User: The target is an NTF2 domain-containing protein from Acytosteliaceae.
Target sequence: MFNITSTTSTNGKDKDKEEANFKKQMDNVYLTSQTAEAFVKDNYYNFLDNDRSKLLRLYKENSMVLWNGTELRGLEKIEGLYRELPPTVHKVECYDAQYILGTNQQVTSMMITVSGKVTLAGQVTHQFQQTLVLTKDPVNQNFYLGNDCMRLTSTCT
Starting minibinder: MNILQFHLSHHSEPPLSREEAREEFERESAPYKDDLTDKQKEMIFELVYQQSQKNGEHPRARFSLN

Computed backbone of the complex, before any changes:
Amino acid sequence: MFNITSTTSTNGKDKDKEEANFKKQMDNVYLTSQTAEAFVKDNYYNFLDNDRSKLLRLYKENSMVLWNGTELRGLEKIEGLYRELPPTVHKVECYDAQYILGTNQQVTSMMITVSGKVTLAGQVTHQFQQTLVLTKDPVNQNFYLGNDCMRLTSTCT
Amino acid sequence: MNILQFHLSHHSEPPLSREEAREEFERESAPYKDDLTDKQKEMIFELVYQQSQKNGEHPRARFSLN
Repeated sequence: MFNITSTTSTNGKDKDKEEANFKKQMDNVYLTSQTAEAFVKDNYYNFLDNDRSKLLRLYKENSMVLWNGTELRGLEKIEGLYRELPPTVHKVECYDAQYILGTNQQVTSMMITVSGKVTLAGQVTHQFQQTLVLTKDPVNQNFYLGNDCMRLTSTCT
Repeated sequence: MNILQFHLSHHSEPPLSREEAREEFERESAPYKDDLTDKQKEMIFELVYQQSQKNGEHPRARFSLN
């Protein structure tokens, strides 16, 4: 005895919801990976190493930087950091990115973690770990760099 | 609860061939075989492989359960 309808135990609406949820995850992962790649490769480290005036455009007044343990809040302090920071050359070795959903199930942030090496003043090379949080501005829906946490890991005890 | 999530982890290593990337993906996804359909696995693999071809890096899917 076989059951011709044995495959109908799955509700069609439940399967449709599962497929839609998975498709949404795929779209979010794709967007997040594309955004992180461009940000890491074309924007953040390129600007930091080569044109720090463009780097400052990534931040807003509510942005916060933790630079090797020192907290800097707002554009004036962040600009002061990059004015005083020696020239840098970054070599990114790996990065990960994860989207963060708000209460309405829309992406509100992307957390990017970066590992690699940085050479300061063409002389001293350190290993570093960095967390970059891209935050969606609720007014214009564009992402900006809301949090930036860098640690020179070769100097930690 | 069986909500599977994933993200891409990007490494500066050279991209793998399609066959090598498939072998890696099958190893990395194996612990989650009961959490993914074959169609879902193929969709994720294709994303990973196309990203490797686009950016010249070695992306990997990383999975977690909530």

Advisor: All structures and binding outcomes here are computed predictions, with no measurements behind them.

User: Does S9F give the target a stronger partner than the starting design, our first template?

Advisor: No, a far weaker one is predicted. S9, on the binder's first strand, hydrogen-bonds to target D96, whereas the variant cannot be placed reliably. Phenylalanine lacks the hydroxyl and is probably too bulky here.

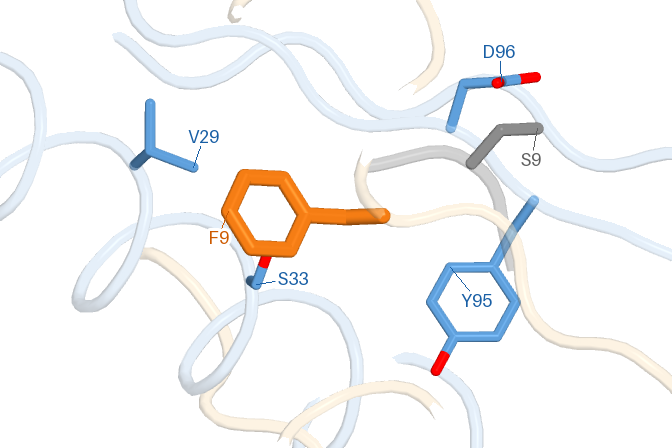
S9F laid onto the template's pose, with the old side chain gray, the new one orange, and target V29, S33, Y95 and D96 blue. Throughout, dashed lines are the polar contacts of just the one model drawn; the text follows the consensus of the predictions, so the two can differ.

User: How does L8E+S12G affect the thermodynamic favourability of binding?

Advisor: Predicted favourability drops steeply. Binder L8 lies loosely near target V29, Y95 and D96, and binder S12 hydrogen-bonds to the backbone of target E93. No convincing complex emerges with the substitutions. A negative charge near D96 or a floppier loop could be responsible.

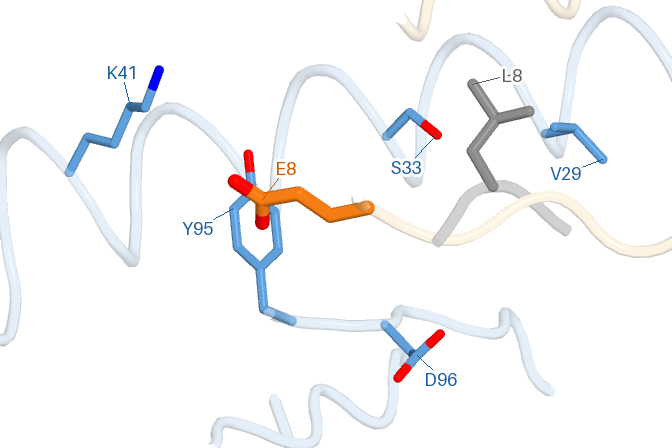
L8E overlaid on the template's pose, with target V29, S33, K41, Y95 and D96.

User: Does F6W+K54F improve complementarity at the interface?

Advisor: No, modelled binding worsens greatly. Binder F6 rests against target Q25, M26 and V29, while K54, on the binder's second helix, hydrogen-bonds to target Q34. The variant's placement is uncertain. Tryptophan may crowd its site, and phenylalanine cannot replace lysine's hydrogen bond, so either could be at fault.

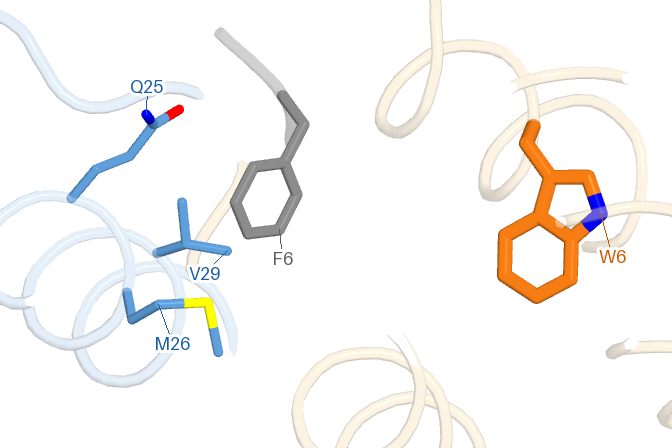
F6W superimposed on the template's pose beside target Q25, M26 and V29.

User: Suppose H10F+N55S were present. Would this be a poorer binder?

Advisor: No, it is predicted to be a better one, and it becomes the template. Binder F10 keeps histidine's backbone pairing and packing with target Y95 and also reaches S33. Binder S55 trades asparagine's contact with target E37 for a backbone hydrogen bond to K41. Binder L47 and Q51 also settle against target V29 and Y30, respectively. A more hydrophobic ring plausibly suits the spot beside Y95, but this round isolates neither substitution.

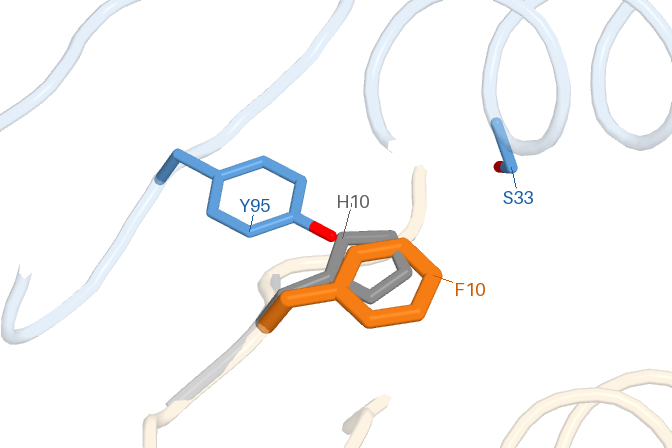
H10F with target S33 and Y95.

User: Would I44L make the binder a stronger partner?

Advisor: No, the prediction is for a much weaker one. Binder I44 sits against target F22, while leucine meets M26 instead. Binder F6 picks up F22, and binder E57 stops packing against target Y95. Isoleucine and leucine are similarly hydrophobic, so the position of the branch probably matters.

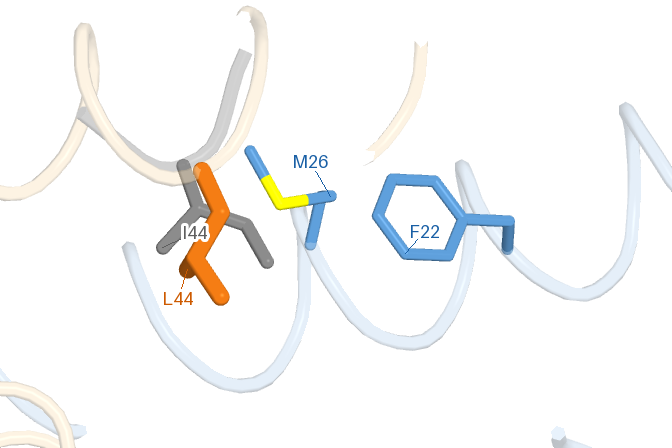
I44L beside target F22 and M26.

User: What does F10H+E57V do to the favourability of binding?

Advisor: Computed favourability falls sharply. Binder H10 still pairs with target Y95 and hydrogen-bonds to S33. In the binder's loop, E57 has a salt bridge to target K41 and a hydrogen bond to Y95, whereas valine only grazes K41. Binder S12 also loses a hydrogen bond to target E93. Valine may be too short, though losing F10 could contribute too.

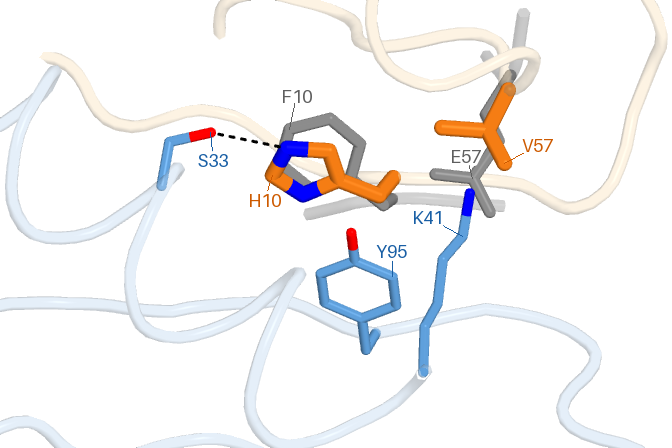
F10H+E57V with target S33, K41 and Y95.

User: Is the interface more complementary with L4M+Q40M?

Advisor: No, predicted binding is far worse. Binder M4 gains a backbone hydrogen bond to target Q25, and binder M40 extends glutamine's contact with target F22 to E18 and E19. However, the binder shifts, and its H7 and S12 lose hydrogen bonds to target D96 and E93. The new contacts seem to come at the strand's expense.

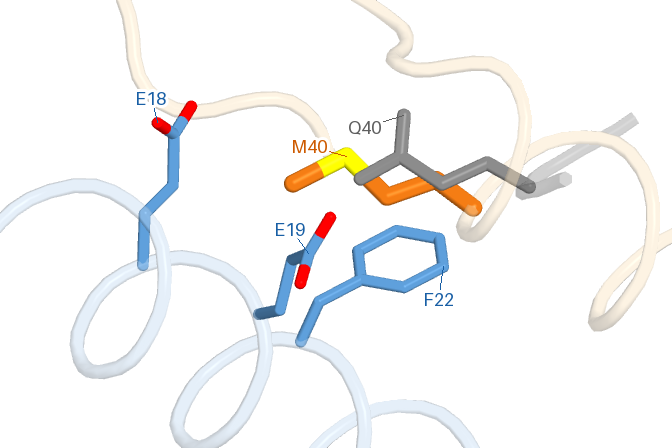
Q40M next to target E18, E19 and F22.

User: If the binder carried H11Y, would it bind more poorly?

Advisor: No, it is expected to bind about as well, and the template keeps H11. Either ring lies against target C94, suggesting some freedom here, although binder S12 gives up a hydrogen bond to target E93.

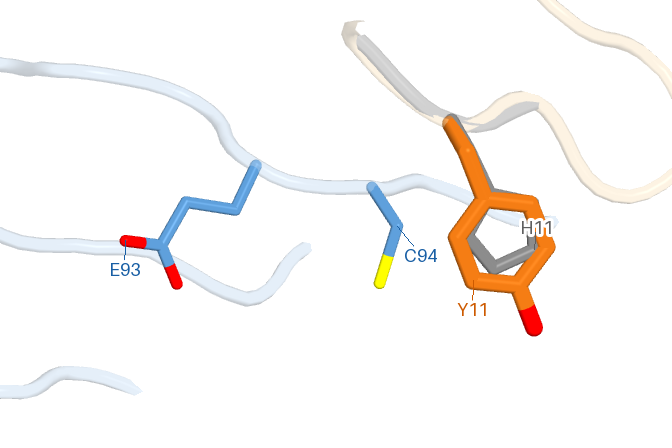
H11Y with target E93 and C94.

User: Does the target get a stronger partner from F10Y?

Advisor: No, a weaker one in the predictions. Binder Y10 keeps phenylalanine's contacts with target S33 and Y95, but binder E57 no longer packs against Y95. The added hydroxyl may disturb this corner, though the contacts offer little explanation.

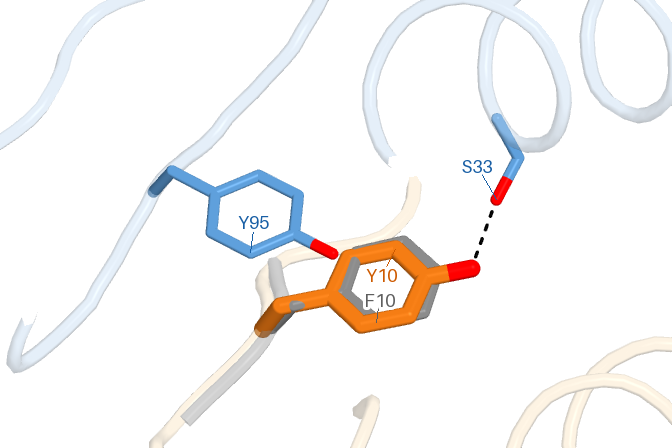
F10Y beside target S33 and Y95.

User: How does the favourability of binding respond to Q5I+E57W?

Advisor: It is predicted to rise, and both substitutions join the template. Binder position 5 only brushes target Q25 either way. Binder W57 gives up glutamate's salt bridge and hydrogen bond but spreads over target K41, V92 and Y95, and it removes a negative charge near target E37. Broad packing and less repulsion are plausible reasons, although a contribution from I5 cannot be excluded.

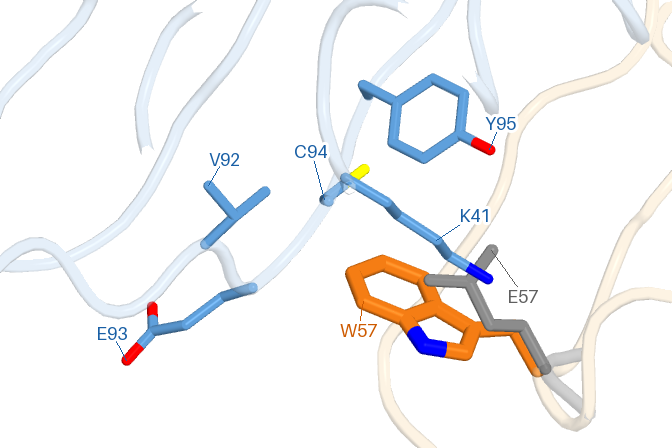
E57W with target K41, V92, E93, C94 and Y95.

User: Does L8P improve the fit to the target?

Advisor: No, computed binding deteriorates severely. Binder L8 now rests on target V29, while the proline variant has no dependable binding position. Proline lacks a backbone NH and fits poorly in strands, so it probably distorts the segment that runs along the target.

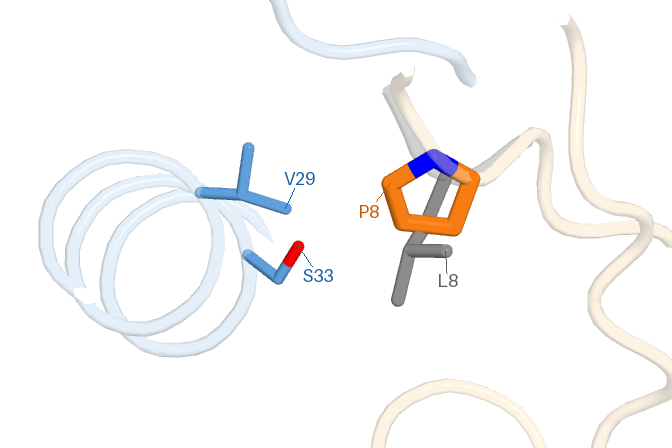
L8P placed onto the template's pose near target V29 and S33.

User: Suppose the template had F6V+L47A. Would it become a poorer binder?

Advisor: Yes, a far poorer one is predicted. Binder V6 keeps its hold on target Q25 but loses phenylalanine's packing with M26 and V29. Binder L47 covers target M26, V29 and Y30, whereas alanine hardly reaches M26. Binder Q51 and K54 also lose their hydrogen bonds to target Q34. Together, the smaller side chains probably leave the hydrophobic patch underfilled.

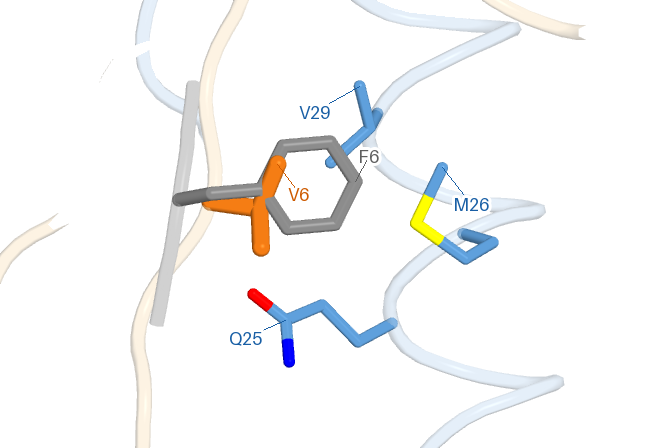
F6V with target Q25, M26 and V29.

User: Is the L47E+Q51E variant a stronger partner than the template?

Advisor: No, it is modelled as weaker. Binder E47 retains leucine's contact with target Y30 but loses M26 and V29. Binder E51 still hydrogen-bonds to target Q34, yet brings a negative charge close to E37. Lost hydrophobic packing and repulsion could both contribute.

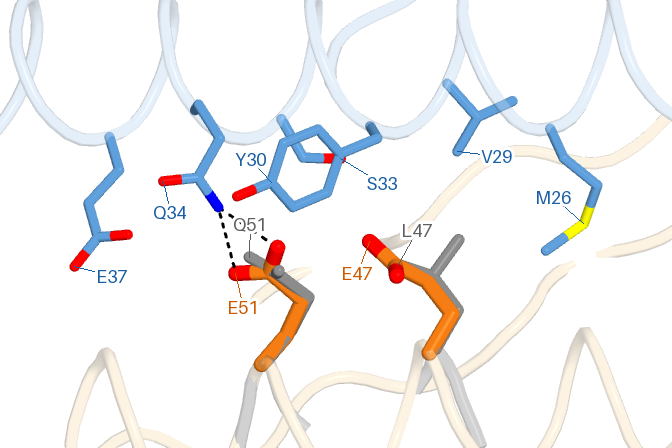
L47E+Q51E with target M26, V29, Y30, S33, Q34 and E37.

User: How is the favourability of binding affected by L4A?

Advisor: It is essentially unaffected in the predictions, so L4 stays. Alanine loses the backbone hydrogen bond to target Q25, while binder I3 and I5 gain packing with target E18 and Q25, and binder L8 pairs with the backbone of target A97. These gains may offset the loss.

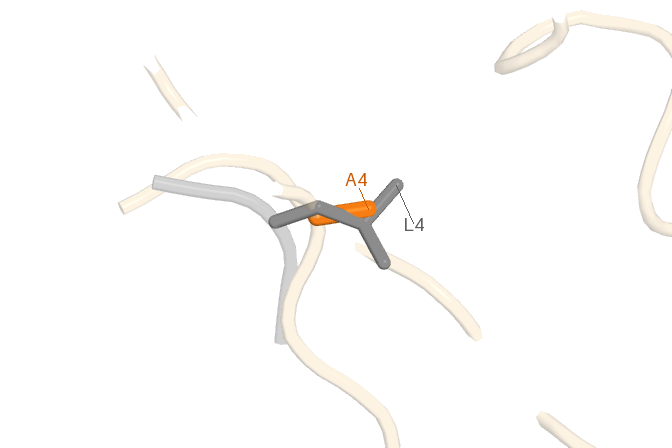
L4A, with no target residue near enough to draw.

User: Does L4Y make the two surfaces more complementary?

Advisor: No, predicted binding worsens. Binder Y4 only skims target Q25, losing leucine's backbone hydrogen bond. Alanine loses that bond without penalty, so this contact alone does not explain the result.

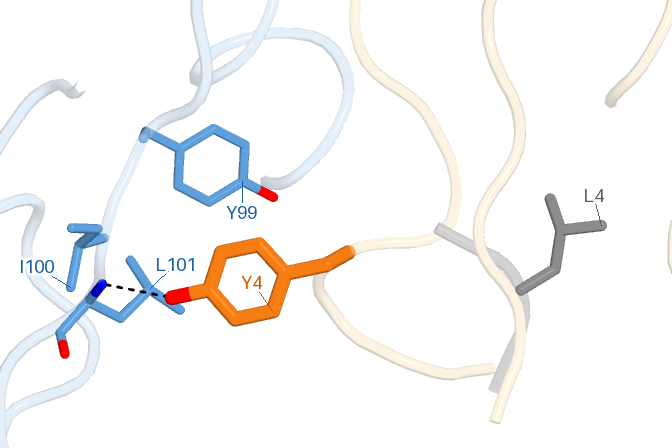
L4Y, with the template laid onto the variant's pose, near target Y99, I100 and L101.

User: With S12N in place, would binding be poorer?

Advisor: No, it is predicted to be better, and N12 enters the template. Like serine, binder N12 packs against target E93 and pairs with its backbone, but serine's other hydrogen bond to E93 gives way to one with the backbone of target V92. Binder K39 also gains a salt bridge to target E19. The longer amide side chain may reach the target's strand more comfortably.

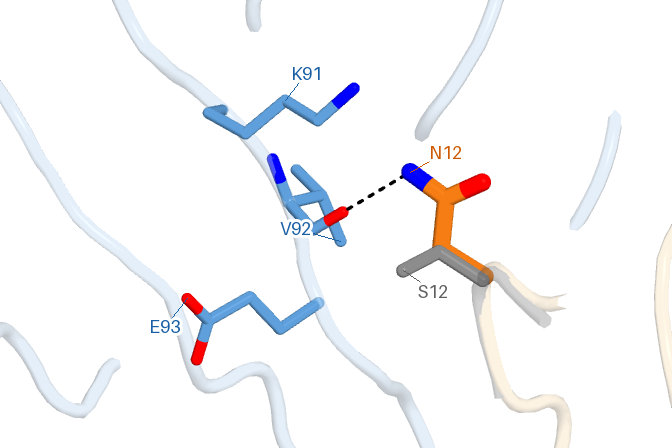
S12N alongside target K91, V92 and E93.

User: Does S55N give the target a stronger partner?

Advisor: No, a roughly equivalent one is predicted, so S55 stays. Binder N55 keeps the backbone hydrogen bond to target K41 and adds hydrogen bonds to E37, K41 and Y95, while binder K39 loses its salt bridge. The new bonds may merely replace bonds to water. This reversal hints that H10F drives the earlier gain from H10F+N55S, although the background now differs.

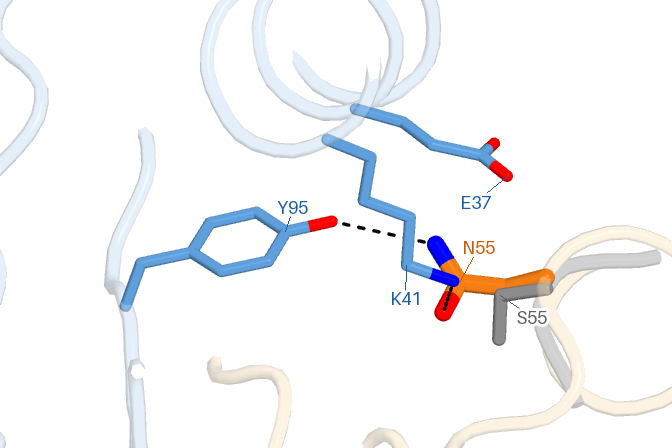
S55N with target E37, K41 and Y95.

User: Which design is best overall?

Advisor: It is the one carrying Q5I+H10F+S12N+N55S+E57W, which is predicted to bind far better than the starting design and has a confidently modelled interface.
Its sequence is: MNILIFHLSFHNEPPLSREEAREEFERESAPYKDDLTDKQKEMIFELVYQQSQKSGWHPRARFSLN

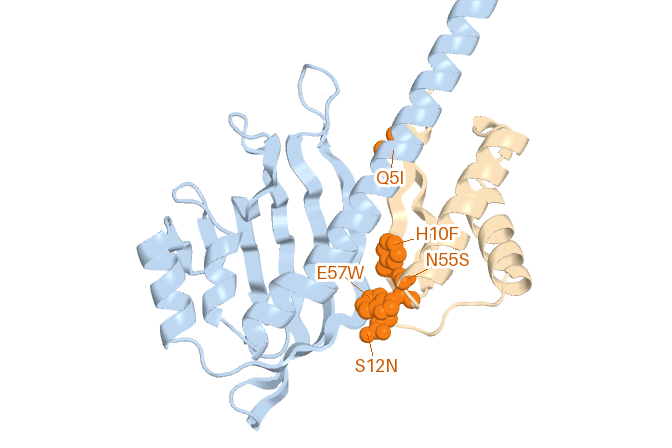
The whole final complex, with the target pale blue, the binder pale orange, and side chains that differ from the start as orange spheres.

User: What does this target want from a binder?

Advisor: The predictions favor hydrophobic cover for the helical patch formed by target F22, M26, V29 and Y30. Binder F6, L8, M43, I44 and L47 supply it, and shape appears to matter, since even leucine is a poor replacement for I44.

They also favor a binder strand and loop hydrogen-bonded along target V92 to A97, with small, polar serine at 9, phenylalanine rather than tyrosine at 10, and asparagine at 12. The best design adds a large aromatic residue at binder position 57, over target K41, V92 and Y95, and keeps a neutral amide at 51 facing target Q34. The binder tolerates alanine at 4, tyrosine at 11 and either serine or asparagine at 55.

The predictions disfavor proline at binder position 8, phenylalanine at 9 and tyrosine at 4. Paired substitutions argue, less certainly, against resizing F6, shrinking L47, placing acids at 8, 47 or 51, and adding peripheral contacts that cost the strand its hydrogen bonds.